# Fitting a helical minibinder to acyl carrier protein

The surface this minibinder covers on acyl carrier protein from Dethiosulfovibrio is a mixture of grease and negative charge. Methionine and valine side chains project from a helix, aspartates and glutamates surround them, and an acidic loop runs alongside. The binder, 81 residues long, lays two helices across this patch.

Target sequence: MSRADIELKVRQAVATELGMSVEDVPSDGDLETLGADSMNVVDIVMELEDAYGLEVPEEAMEAVKLVSDLTNYVAARVS

Starting binder sequence: SLRRAERLYRESRARLRRVLRRYQRAKARVRAAAGGSPRRRRRAQREKEELEREFDVLFREYMRIRREYLRAKRRAAAAAQ

Co-folded model of the target and the binder:
């Protein structure tokens, strides 16, 4: 699984959650600026946990601010 | 047991996802009510806030169940060594 594949999956999960096109989700976008609230972030993290078989620690979930934070987290654990 | 803890964990995830879906629909209703009467706007806002409170309760329970599941997983892994 390449980093590019993970990034696309993360961007798609964000796009689906926020009702926007994946093309409008920058790879380093600020989730709050894109319109995400804390419940959106929980939902996105839960989706990625299911997709990759991960359990994201509570403090890591609380620290998420950027789309790239999610990509970096997943990439570090699946390779 | 690990199997019981895993079942409770999966069930708590399902409950949380259901409230999250309802919350997204409630947010859409607040946006749709923006041009409506003050009563419609207040009703939509109250429904959204009720779901926020429900999420808070379910999320705290989910995190408790998740912690118990992850502890059971660690104990099972340690016992296998």
């Amino acid at each position: 699984m390449s980093r590019a594949d993970i990034e696309l999956k993360v961007r798609q999960a964000v796009a689906t959650e926020l009702g926007m096109s994946v093309e409008d989700v920058p790879s380093d976008g600020d989730l709050e600026t894109l319109g995400a609230d804390s419940m959106n972030v929980v939902d996105i993290v839960m989706e990625l946990e299911d997709a990759y078989g991960l359990e994201v620690p509570e403090e890591a979930m609380e620290a998420v601010k950027l789309v790239s934070d999610l990509t970096n987290y997943v990439a570090a654990r699946v390779s | 047991s690990l199997r019981r803890a895993e079942r409770l964990y999966r069930e708590s995830r399902a409950r949380l996802r259901r409230v999250l879906r309802r919350y997204q629909r409630a947010k859409a209703r607040v946006r749709a009510a923006a041009g409506g009467s003050p009563r419609r706007r207040r009703r939509a806002q109250r429904e959204k806030e009720e779901l926020e409170r429900e999420f808070d309760v379910l999320f705290r329970e989910y995190m408790r169940i998740r912690r118990e599941y992850l502890r059971a997983k660690r104990r099972a892994a340690a016992a296998a060594q």

All structures here are computed, and every verdict on binding is a prediction drawn from scoring a modeled interface, not a measurement. Each variant is made from the running best and compared with it, beginning with the starting design.

## Tyrosines around the interface

Y23F, in the binder's first helix, is level with the running best in silico. Binder Tyr23 rests against target Met39 and forms a hydrogen bond with target Asp37. Phenylalanine keeps the ring and the methionine contact but lacks the hydroxyl for that bond, and binder Arg17 also loses its hydrogen bond to the backbone of target Met46. Neither bond appears essential, but with nothing gained, Tyr23 stays.

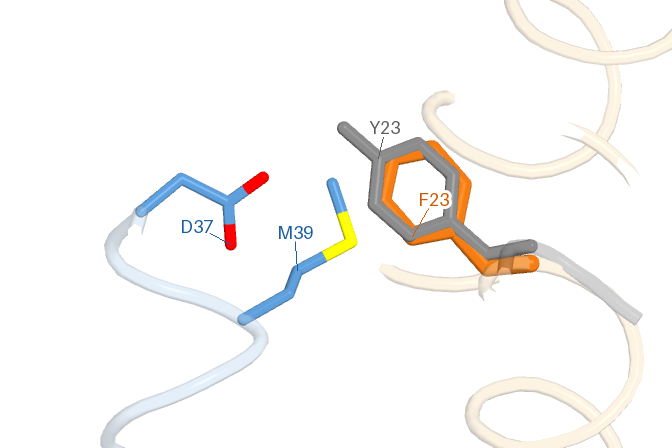
Y23F beside target Asp37 and Met39, with the old side chain in gray, the new one in orange and target residues in blue. Throughout, dashed lines are the polar contacts of just the one model drawn; the text goes by what most predictions agree on, which may be fewer bonds.

The same swap in the second helix, Y62F, has a strongly negative predicted effect. Binder Tyr62 only grazes target Glu49, and the phenylalanine only grazes target Met46. The backbone hydrogen bond from binder Arg17 disappears again, but Y23F loses it without penalty, so the contacts do not explain the drop. The hydroxyl may matter to the binder's own structure, and the tyrosine is retained.

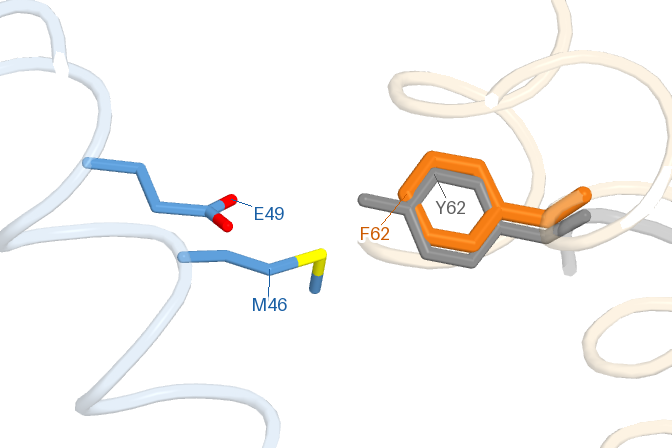
Y62F with target Met46 and Glu49.

Y9W makes no real difference by the score and is not carried forward. Tyr9, early in the binder's first helix, just brushes target Glu55, while tryptophan finds no lasting contact. A larger ring offers more surface to bury, but here it seems to have nothing to lie against.

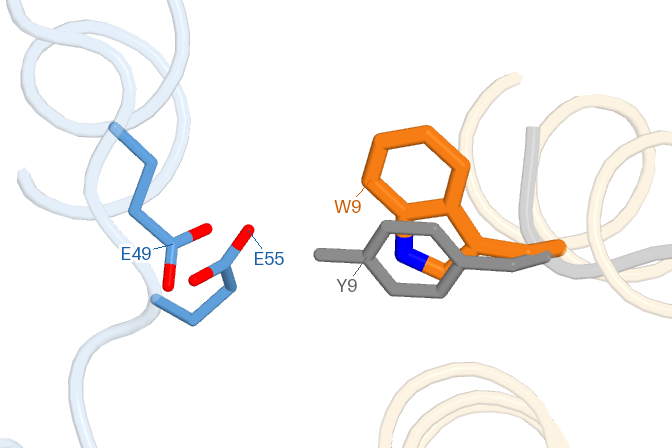
Y9W with target Glu49 and Glu55.

## Along the helix bearing target Met39 and Met46

E52L underperforms in silico, so the glutamate stays. Glu52, in the binder's second helix, lies against target Met39, and leucine does the same. A hydrophobic side chain might look like the natural partner for methionine, yet it adds no new contact, and the modeled interface gives no clear reason for the decline.

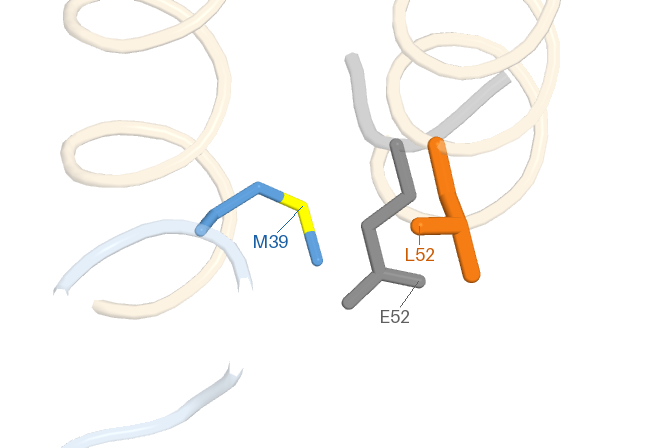
E52L next to target Met39.

L16E is far inferior by the score and is discarded. Leu16, in the binder's first helix, presses on target Met46, whereas the glutamate variant cannot be placed on the target with any confidence. That leaves no new contacts to interpret. A likely cause is the cost of burying a carboxylate against methionine, especially on a surface that is already negative.

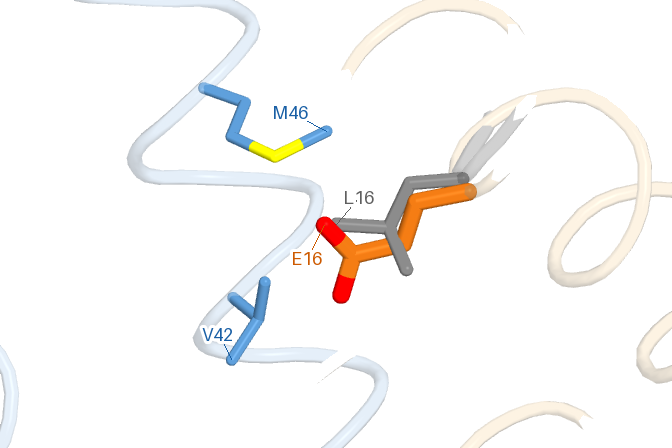
L16E with target Val42 and Met46.

One position along, the predicted effect of R17E is neutral. Binder Arg17 forms salt bridges with target Glu47 and Asp50, lies against target Met46 and donates a hydrogen bond to its backbone. Glutamate keeps only the packing and puts a like charge near target Asp50. Arginine remains in the running best, but tolerance of a full charge reversal suggests that these salt bridges contribute little, as is common for ion pairs exposed to water.

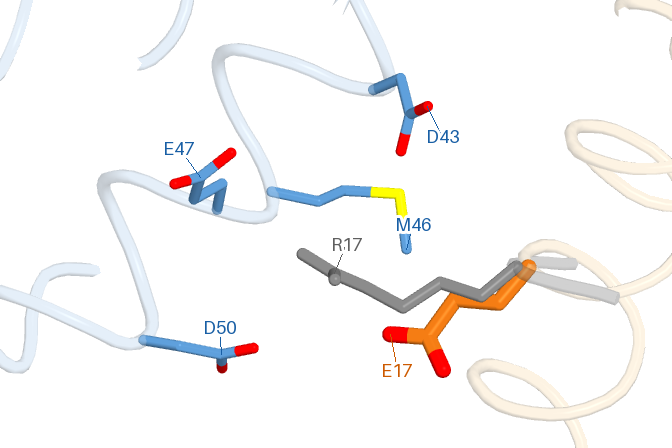
R17E among target Asp43, Met46, Glu47 and Asp50.

L20F underperforms by a wide margin in silico. Leu20, in the binder's first helix, fits against target Met39 and Asp43, and phenylalanine additionally reaches target Glu17 and Asn40. Meanwhile, binder Leu16 comes away from target Met46, binder Arg17 loses its bond to that residue's backbone, and binder Gln24 loses its hydrogen bond to target Glu17. The ring probably acts as a wedge, gaining contacts at its neighbors' expense. Leucine is kept.

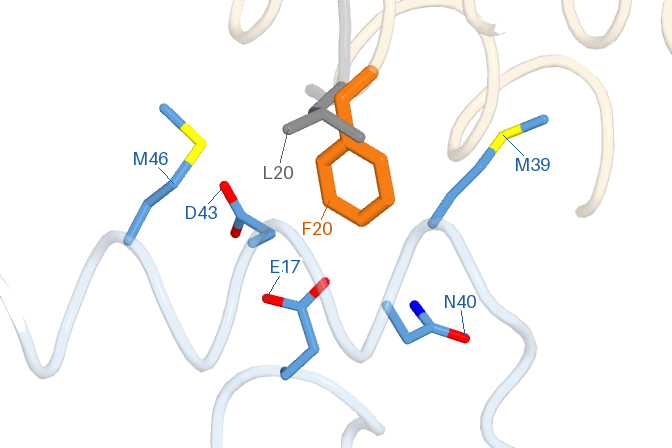
L20F with target Glu17, Met39, Asn40, Asp43 and Met46.

For F55R, in the second helix, the predicted effect is negative. Binder Phe55 covers target Met39 and Val42, but arginine touches only Met39. Binder Leu20 and Tyr23 both lose hold of that methionine, and Tyr23 also loses its bond to target Asp37.

Some contacts appear elsewhere: binder Phe59 meets target Met39, binder Arg67 pairs with target Glu58, and binder Tyr69 forms a hydrogen bond with target Glu55. They evidently do not compensate, and Phe55 stays. Although the target is acidic overall, this spot seems to suit a nonpolar ring better than a positive charge.

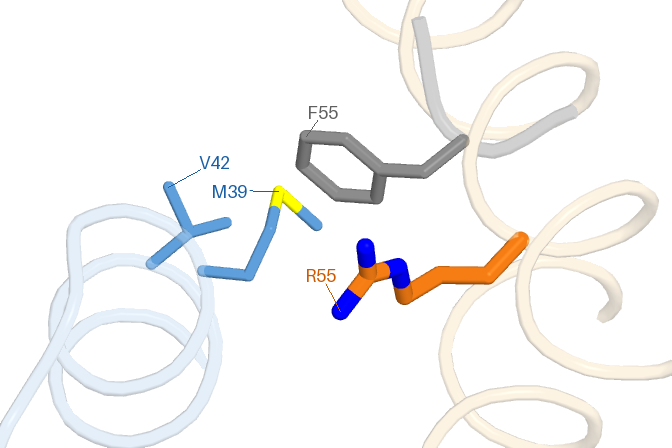
F55R against target Met39 and Val42.

## The rim and beyond

Y69H ties with the running best by the score and is set aside. Tyr69, in the binder's second helix, makes only glancing contact with target Glu55, and the smaller histidine has no stable partner. Binder Phe59 gains contact with target Glu58 and Met61, while binder Leu70 slips off target Glu55. These shifts may cancel, or may simply be too small to matter.

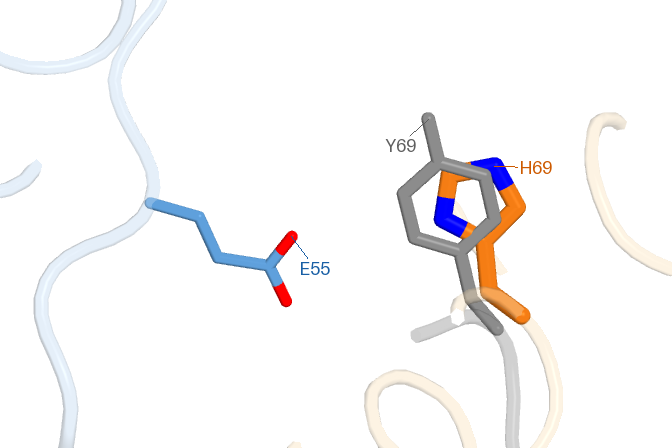
Y69H near target Glu55.

A33S is neutral in silico, and alanine remains. Position 33 sits toward the end of the binder's first helix, where neither alanine nor serine engages the target. The added hydroxyl therefore has no apparent way to influence the interface.

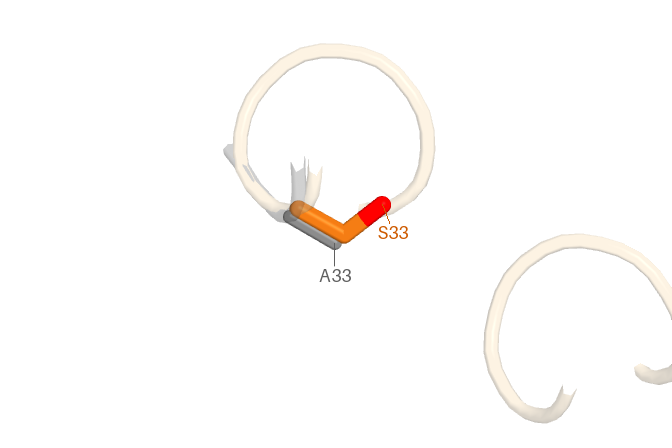
A33S on the binder, with no target residue near enough to be drawn.

## Around target Pro57 and Met61

M63F outperforms the running best in silico. Met63, in the binder's second helix, leans on target Glu58. Phenylalanine keeps that contact and extends to target Met61, which binder Phe59, a helical turn away, now touches too. Aromatic rings pair well with methionine's polarizable sulfur, so the gain plausibly comes from this small hydrophobic cluster.

The improvement comes despite the loss of hydrogen bonds from binder Tyr23 to target Asp37 and from binder Gln24 to target Glu17. M63F is carried forward as the new running best.

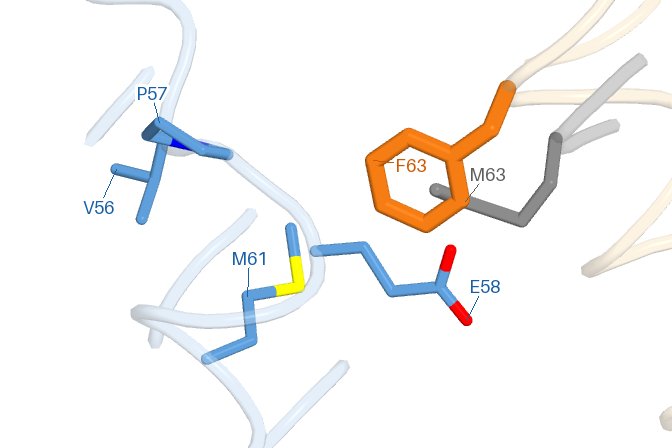
M63F with target Val56, Pro57, Glu58 and Met61.

On that background, R66Y is inferior by the score. Arg66, a turn farther along the binder's second helix, forms a salt bridge with target Glu49, lies along target Glu55 and makes a hydrogen bond to the backbone of target Val56. Tyrosine preserves only the Glu55 contact, and binder Leu70 loses its own contact with that residue.

Elsewhere, binder Arg13 settles against target Glu49, binder Phe63 reaches target Pro57, and binder Tyr23 regains its bond to target Asp37. Even so, the rigid ring seems a poor substitute for a flexible side chain that can make polar contacts at this loop. The mutation is dropped.

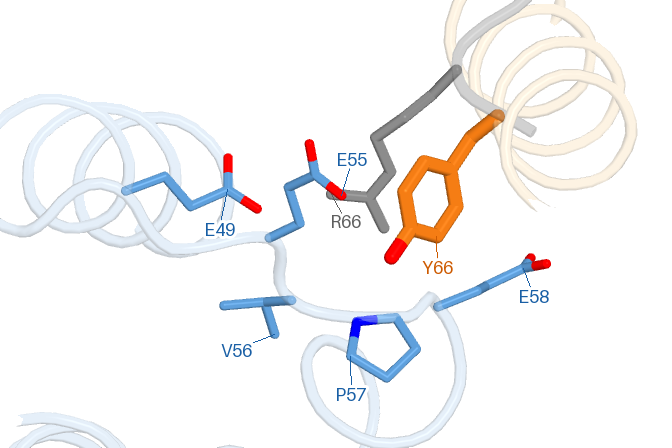
R66Y with target Glu49 and the stretch from Glu55 to Glu58.

## Beside target Met39 and Met46

E52M has a neutral predicted effect and is not adopted. Methionine at binder position 52 contacts target Met39 just as glutamate does, and the bond between binder Tyr23 and target Asp37 returns. Since methionine also removes the charge, charge loss alone is unlikely to explain the E52L result. The position may prefer a long, flexible side chain to leucine's branched hydrocarbon, although the two variants are made on different backgrounds.

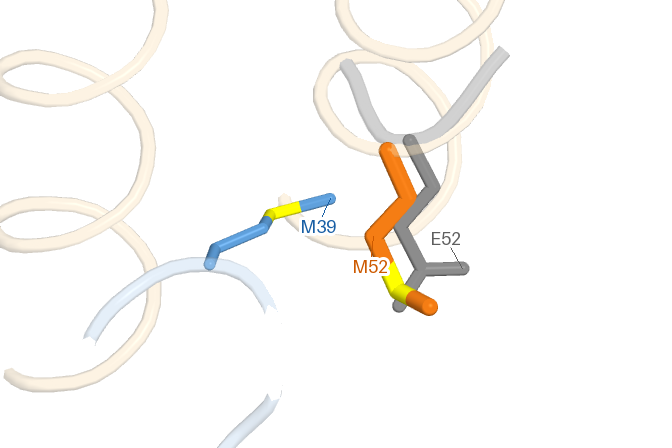
E52M next to target Met39.

R17L performs on a par with the running best in silico, so arginine stays. Leucine holds on to target Met46 but gives up the hydrogen bond to its backbone and the salt bridge with target Asp50. Hydrogen bonds form from binder Tyr23 to target Asp37 and from binder Gln24 to target Asn40. Arginine, glutamate and leucine all offer Met46 a stretch of hydrocarbon, which may be all this position needs.

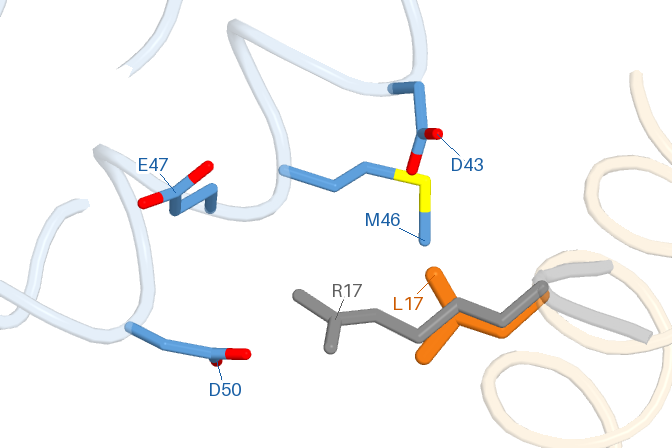
R17L among target Asp43, Met46, Glu47 and Asp50.

## The target loop and the binder's second helix

R66Q is superior by the score and joins M63F in the running best. Glutamine gives up the arginine's salt bridge with target Glu49 and its contact with target Glu55, but preserves the hydrogen bond to the backbone of target Val56. Around it, binder Tyr9 now rests on target Glu55, binder Phe63 reaches target Pro57, and binder Arg67 forms a salt bridge with target Glu58.

The comparison with R66Y is useful because both mutations remove the salt bridge, while only glutamine keeps the backbone bond. A reasonable inference is that this bond is the valuable part, and that a smaller donor lets neighboring residues fit more closely against the loop.

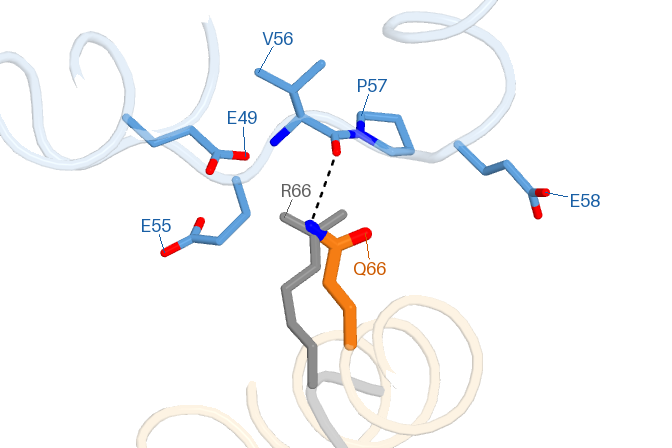
R66Q with target Glu49 and the stretch from Glu55 to Glu58.

R40E leaves the score essentially unchanged and is not kept. Position 40 lies near the start of the binder's second helix, where neither arginine nor glutamate has a consistent target partner. The reversed charge is presumably too far from the acidic surface to be felt.

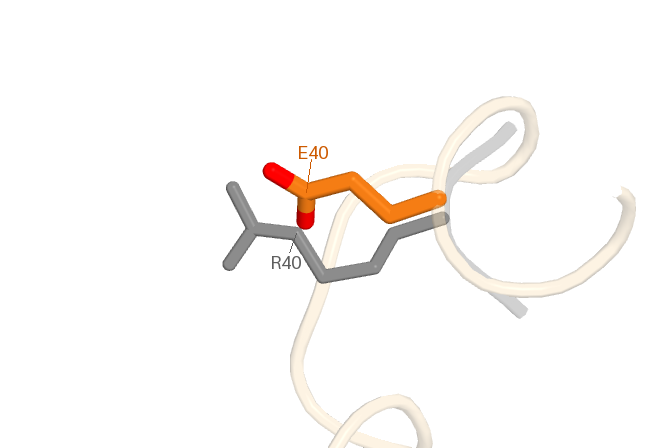
R40E on the binder, with no target residue close enough to show.

## The whole interface

The best design overall is M63F + R66Q, which far outperforms the starting design in silico and has a confidently predicted interface.

Final binder sequence: SLRRAERLYRESRARLRRVLRRYQRAKARVRAAAGGSPRRRRRAQREKEELEREFDVLFREYFRIQREYLRAKRRAAAAAQ

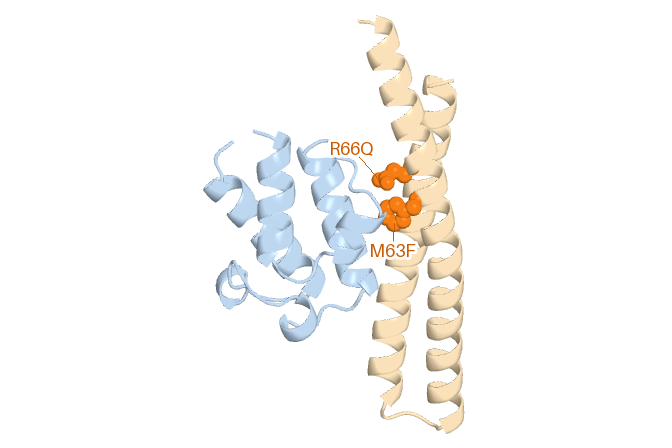
The final complex, with the target in pale blue, the binder in pale orange and the side chains changed by M63F + R66Q as orange spheres.

## What this target wants from a binder

The predictions favor a closely fitted nonpolar center, with binder Leu16 on target Met46, binder Leu20 on target Met39, and binder Phe55 across target Met39 and Val42. Charge at binder position 16 or 55 and extra bulk at position 20 are disfavored in the variants tried. Toward the loop, the predictions favor an aromatic ring at binder position 63, joining Phe59 on target Met61, and a compact hydrogen bond donor such as glutamine at position 66, directed at the backbone of target Val56.

Around this center, binder Arg13, Lys27, Arg60, Arg67 and Lys73 pair with target carboxylates in the final model, although no variant tests them directly. Such pairs are not automatically valuable, since binder position 17 tolerates a reversed charge and position 66 improves when glutamine replaces arginine. The predictions also favor keeping binder Tyr62, despite its faint contact, and avoiding leucine at position 52 and tyrosine at position 66. For all its acidity, this target is predicted to reward well-sized hydrophobic side chains on its methionines and a well-placed hydrogen bond to its loop.